# Side-chain swaps in a minibinder against bacterial acylphosphatase

The starting design is an 87-residue minibinder that lays two helices against a bacterial acylphosphatase. Every structure and binding effect described here is computed rather than measured.

Target: MKVLHCIVKGRVQGVGFRYFVMDEARQLNVNGWVRNLPDGDVELEAAGEKEDLENLLVRVRQGPILSRVDQVLSDWREGEAPSEGSSWGVEYRF

Starting design: ETIDADLPDDDLVDYVAYARGLLLEAGLVKPGDDPISVEPLGPAPPPPGAPPPPRYRFRIVFTYRASPPLRRAARRVLRRLRRALAR

Predicted complex (target, then binder):
Amino acid sequence: MKVLHCIVKGRVQGVGFRYFVMDEARQLNVNGWVRNLPDGDVELEAAGEKEDLENLLVRVRQGPILSRVDQVLSDWREGEAPSEGSSWGVEYRF
Amino acid sequence: ETIDADLPDDDLVDYVAYARGLLLEAGLVKPGDDPISVEPLGPAPPPPGAPPPPRYRFRIVFTYRASPPLRRAARRVLRRLRRALAR
């Protein structure tokens, strides 16, 4: 199993991005979290099979209809679980 | 159609944007429509074991075409919107 970490840049906050990621990830049976960053980016991490994570990344690069995704910074590591993330931010787990 | 939602205040904008996106993608509304109205219903109790931020109740009213060819699409969108609120 692998872990995918993404930083998503563009007009990506306030456009339903976190809910979009949760919905796509649930359809792909990958587990993780997504949160807004103070600088206007969206951060997510997901754990699962590589093919499922690649499919998630395709959707993340597209984004929801109201968004504009300018860049996705992705990083891959071996692992079975995402990092803990922050319990104090507005993060959505899936 | 109406969904009552228990959300942190800053999540409302994101949820409404998500809902508008789903309605547009399904052909249930047009870009110039104003299909979503929100009525604040007051503060909500915090969920068990969850720390802040404070949560509020909202009544979210969706206006869209419900003609027979669109009913299946509308049901799918509403299911996704309700599922997005579930933990």

On the binder's first helix, D14 hydrogen-bonds to the backbone of target loop G14–V15–G16 and, like D11, pairs with target R18. Binder A17 rests on target V15, while Y15 and Y18 lie against target Y19. From the second helix, A84 also meets target Y19, and R80 pairs with target D23.

Each mutant is built on the template, the best design so far. Residues belong to the binder unless marked as the target's.

## Y18→F + E25→R

Y18→F + E25→R gives a binder predicted to be on par with the template. F18 gives up the hydrogen bond to target D23 but still covers target Y19 and F20, suggesting the hydroxyl is dispensable. Position 25 leaves target I65 and puts a positive charge near target R59. Neither swap is kept.

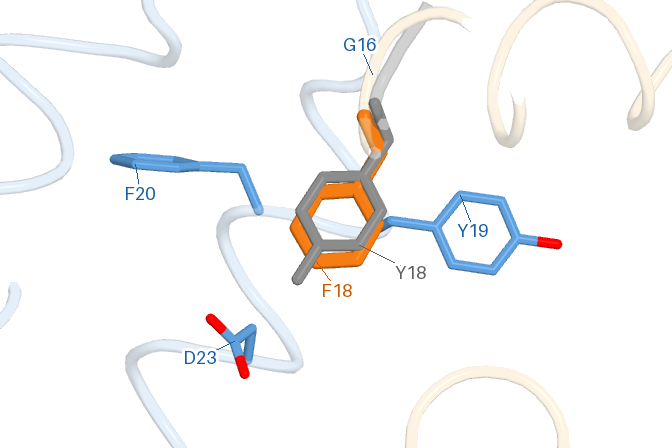
Y18→F beside target Y19, F20 and D23, with the old side chain gray, the new orange and target residues blue. Only one of the repeated predictions is pictured each time, with dashes for its possible hydrogen bonds; the discussion ignores those that don't recur across predictions.

## V13→M + R80→K + R83→A + A86→S

The binder bearing these swaps is modelled to engage the target about as tightly as the template, which stays. K80 preserves the salt bridge to target D23, and positions 13 and 86 remain peripheral. Hydrogen bonds from R83 to target R26 and from Y18 to target D23 disappear without evident net cost.

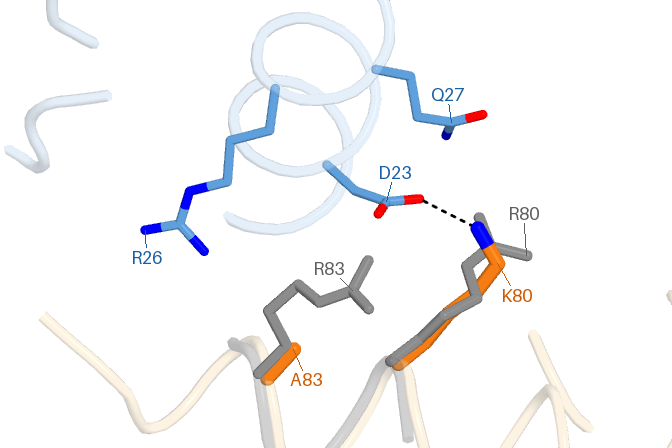
R80→K and R83→A near target D23, R26 and Q27.

## D11→F + A17→L + P51→L + A84→F

In this mutant, predicted binding is greatly diminished, with no reliable placement on the target. F11 cannot reproduce the salt bridge to target R18, and larger side chains replace the alanines against target V15 and Y19. Lost charge or crowding could be responsible; loop residue P51 has no stable contact to lose.

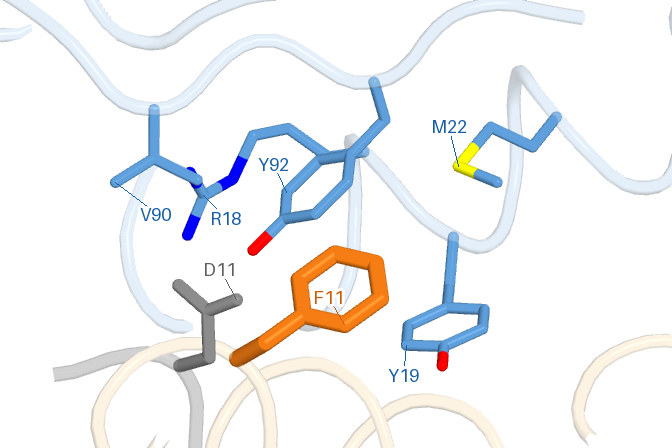
D11→F near target R18, Y19 and Y92.

## D14→Y + G21→Y

The D14→Y + G21→Y mutant's affinity is estimated to be far below the template's, and its docking is uncertain. Tyrosine removes the carboxylate that ties the target loop and target R18 to the binder. At 21, a large ring replaces a glycine that skims target I65 and L66. Either could disrupt the fit.

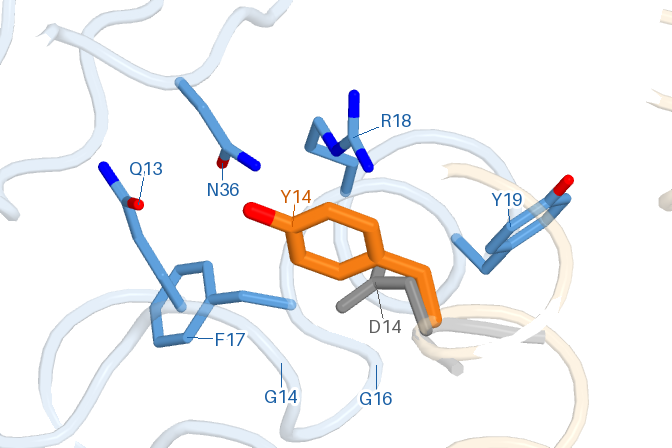
D14→Y overlaid on the template's pose, beside target G14, G16, R18 and Y19.

## D11→E + D14→W

Per the model, binding after D11→E + D14→W moves sharply downward, leaving no trustworthy pose. E11 retains its charge, whereas W14 puts a bulky, neutral ring where aspartate accepts backbone hydrogen bonds. I suspect the tryptophan more, though this pair cannot separate them.

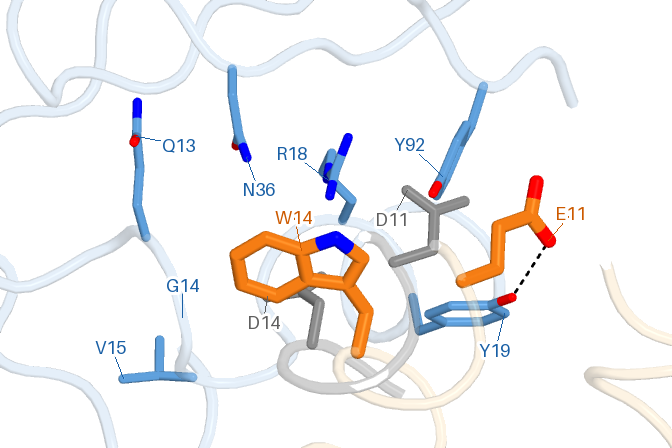
D14→W and D11→E near target G14, R18 and Y92.

## A17→F + A84→R

A17→F + A84→R makes a much poorer predicted binder than the template, without a dependable binding geometry. Both alanines sit directly against the target, on its V15 and Y19. Their methyl groups probably let the helices approach more closely than these replacements allow.

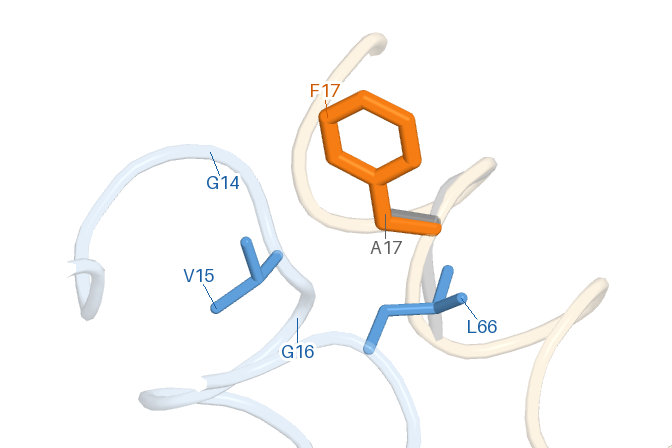
A17→F superimposed on the template's pose, beside target V15 and L66.

## D11→E + A17→G

With D11→E + A17→G, the binder is expected to hold the target less tightly than the template does. The longer E11 keeps its hydrogen bond to target Y92 but loses the salt bridge to target R18. G17 only grazes target V15, and glycine may also loosen the helix. The starting design remains the template.

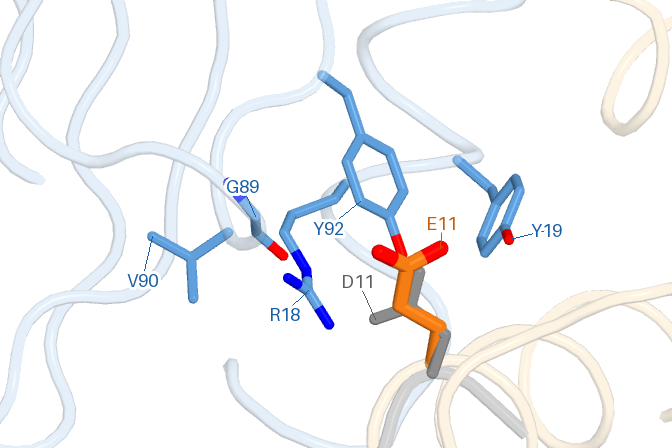
D11→E beside target R18 and Y92.

## Y18→F + P47→R + L78→R + R83→A

Computed binding is enhanced in this mutant, which becomes the template. F18 lies against target Y19, F20 and D23 without the hydrogen bond, and A83 merely brushes target R26. Neither new arginine makes a lasting contact. Since Y18→F and R83→A each appeared in a neutral mutant, the gain is hard to assign, and the contacts do not explain it.

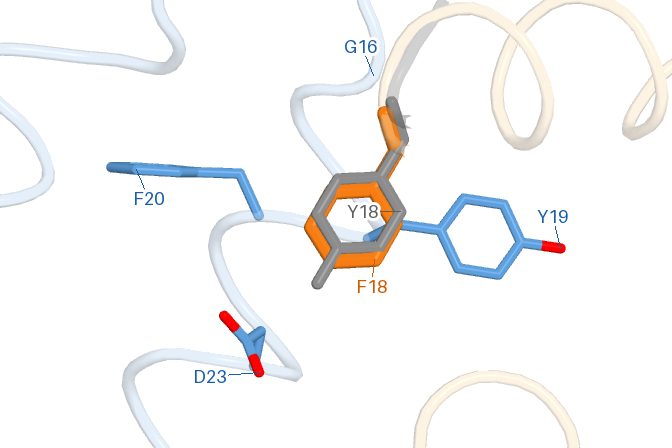
Y18→F against target Y19, F20 and D23.

## S37→A + P40→V

The estimated affinity of S37→A + P40→V is close to the template's. Both positions lie on the second strand and have no persistent target contact before or after, consistent with little effect. The template is unchanged.

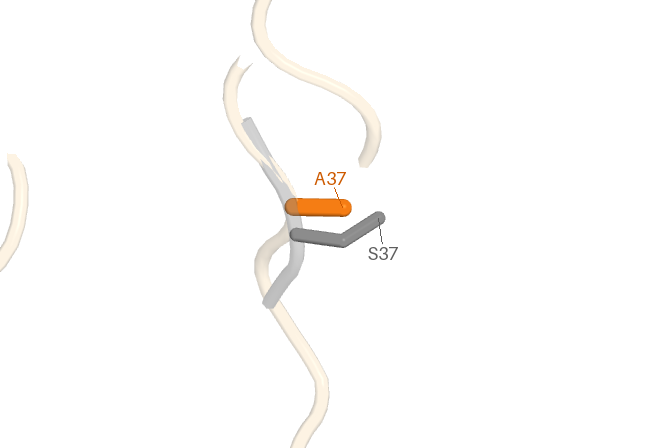
S37→A, with no target residue near enough to draw.

## P8→D + P40→V

Modelled binding moves upward after P8→D + P40→V, and both swaps are carried forward. Neither loop position 8 nor strand position 40 engages the target, but D14 gains a hydrogen bond to the backbone of target R18. Replacing the prolines may let the first helix settle differently.

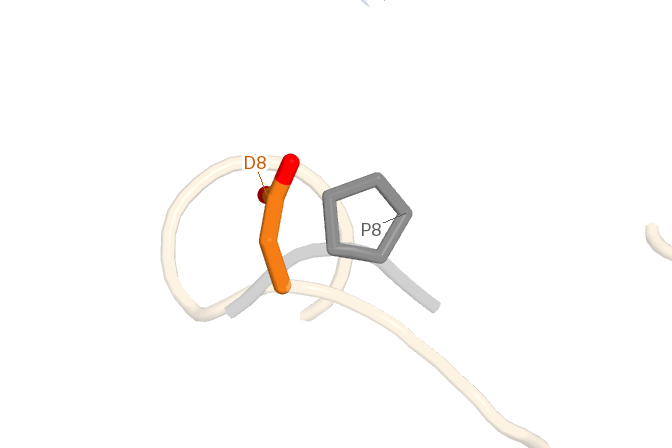
P8→D, with no target residue in drawing range.

## D11→E + F18→Y

D11→E + F18→Y yields a poorer predicted binder than the template. E11 still touches target Y92 but loses its hydrogen bond, while Y18 regains one to target D23. Elsewhere, D14 loses its bond to target G14, R76 its bond to target Q27, and R87 its contact with target M22. The restored hydroxyl apparently cannot compensate.

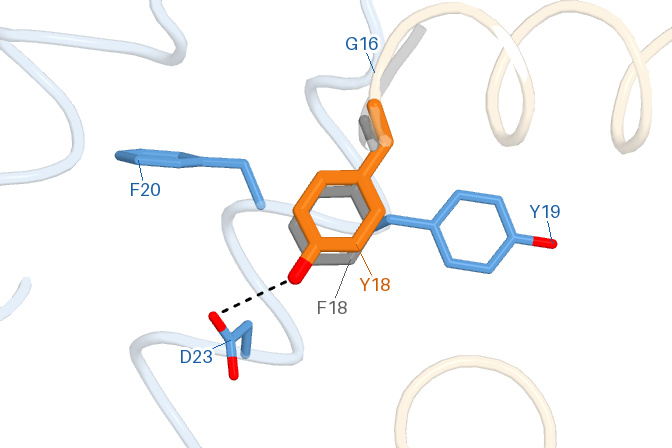
F18→Y beside target G16, Y19, F20 and D23.

## E25→R + S37→A

The binder carrying E25→R + S37→A is predicted to engage less tightly than the template. R25 again approaches target R59, while A37 stays off the interface. P51 parts from target W88, and R76 from target Q27. Repulsion is plausible, but E25→R was tolerated alongside Y18→F, so any penalty seems to depend on context.

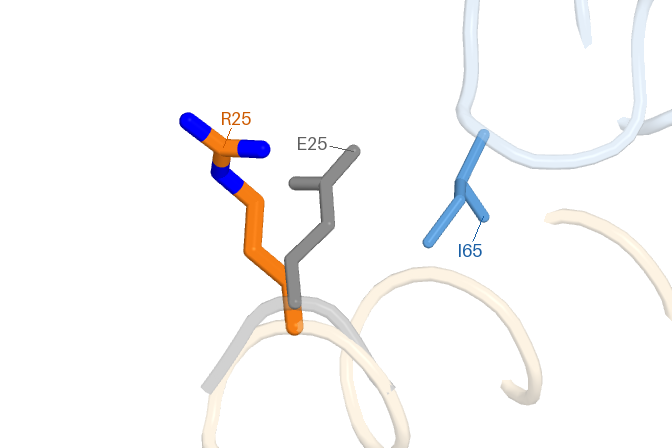
E25→R near target I65.

## D14→G + A17→L + P51→L + R87→I

Computed binding is severely diminished in this mutant, and no convincing complex emerges. Glycine strips away the D14 carboxylate, and leucine adds bulk against target V15. The other swaps replace P51, which now rests on target W88, and R87, which meets target M22 and Y92. With so much disturbed, no single swap takes the blame.

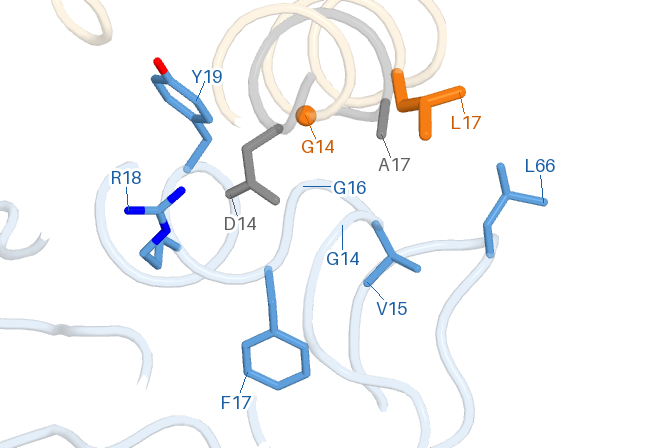
D14→G and A17→L beside target G14, V15, G16 and R18.

## T2→A + D8→S + F18→Y + S37→T

This mutant's affinity is estimated to be lower than the template's. Positions 2, 8 and 37 make no sustained target contact. As in the earlier return to tyrosine, Y18 bonds to target D23 while R76 loses target Q27. That hints at a trade-off, although removing D8 could also matter.

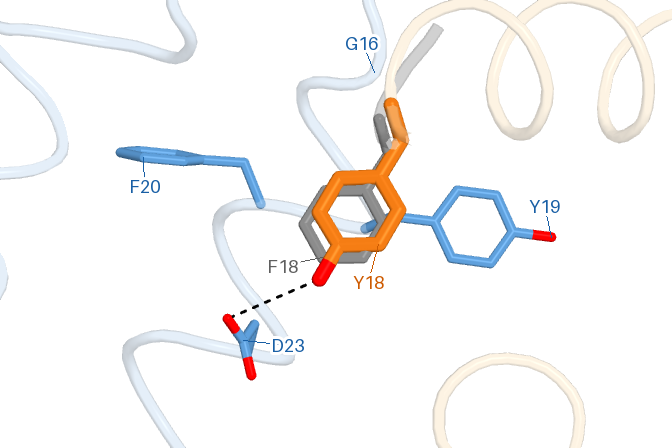
F18→Y near target Y19, F20 and D23.

## V13→T + A17→F + F18→Y + A84→R

In the model, binding falls steeply after these swaps, and the pose is unresolved. V13 only skirts target G14, and tyrosine at 18 has been compatible with docking. A17→F + A84→R already had this effect on the starting design, so crowding at target V15 or Y19 is the likelier cause.

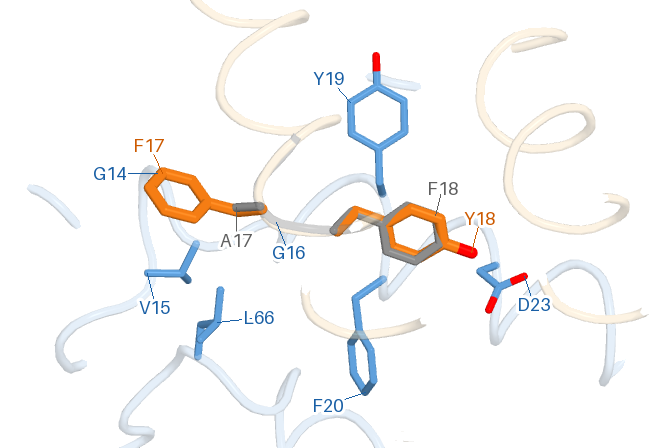
F18→Y and A17→F laid onto the template's pose, near target V15, Y19, F20 and D23.

## A17→Y + L24→E

A17→Y + L24→E is predicted to be a far poorer binder than the template. Y17 does find room against target V15 and L66, but R20 loses its contact with that leucine, and P51 leaves target W88. Charged E24 abandons the hydrophobic contact with target I65. The ring may fit only at its neighbours' expense, though either swap could drive the loss.

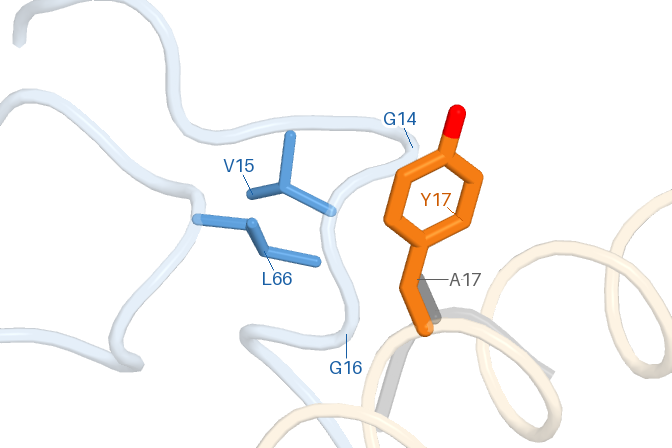
A17→Y beside target V15 and L66.

## R20→L + L85→A

The binder bearing R20→L + L85→A is modelled to engage more tightly than the template, and both swaps are kept. Oddly, both reduce direct contact: L20 only grazes target L66, and A85 loses a glancing touch on target Y19. Meanwhile, R87 comes to lie against target Y19. Smaller side chains may permit that adjustment, but neither swap is tested alone.

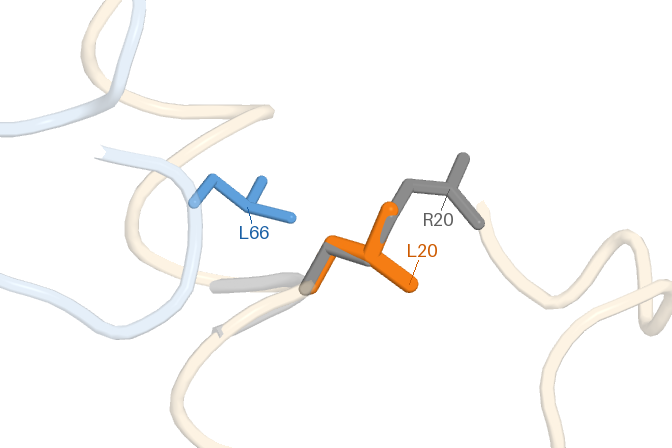
R20→L beside target L66.

## What this target wants from a binder

The best design carries P8→D + Y18→F + R20→L + P40→V + P47→R + L78→R + R83→A + L85→A. It is predicted to bind far better than the start, with a confidently modelled interface.

Final design: ETIDADLDDDDLVDYVAFALGLLLEAGLVKPGDDPISVEVLGPAPPRPGAPPPPRYRFRIVFTYRASPPLRRAARRVRRRLRAAAAR

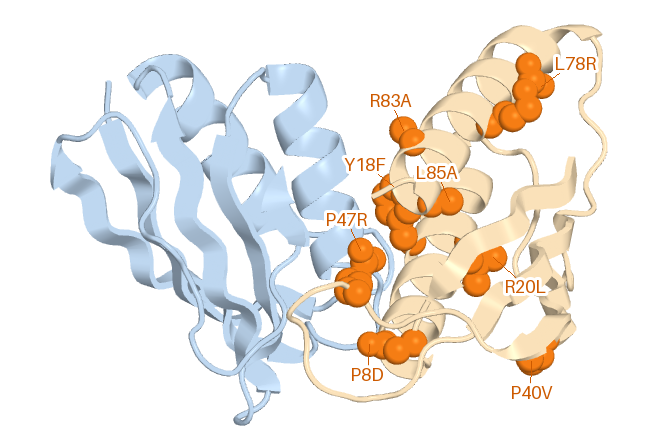
The final complex, with the target pale blue, the binder pale orange and side chains that differ from the start as orange spheres.

The predictions favor aspartate at 14, bonded to the backbone of target G14, V15, G16 and R18 and paired with that arginine's charge. Nearby, D10 also pairs with target R18, and D11 bonds to target Y92. They favor aromatic rings at 15 and 18 against target Y19, with phenylalanine at 18 also covering target F20, and alanines at the close approaches, 17 and 84. Around this core, L24 and E25 meet target I65, R76 bonds to target Q27, a positive side chain at 80 pairs with target D23, and R87 spans target Y19, M22 and Y92.

They disfavor replacing D14, lengthening D11, enlarging A17 or A84, and trimming A17 to glycine. More tentatively, they argue against an acid at 24 or an arginine at 25. All of this is inferred from combined swaps, and since every improved mutant includes a position with little or no target contact, the supporting scaffold deserves attention too.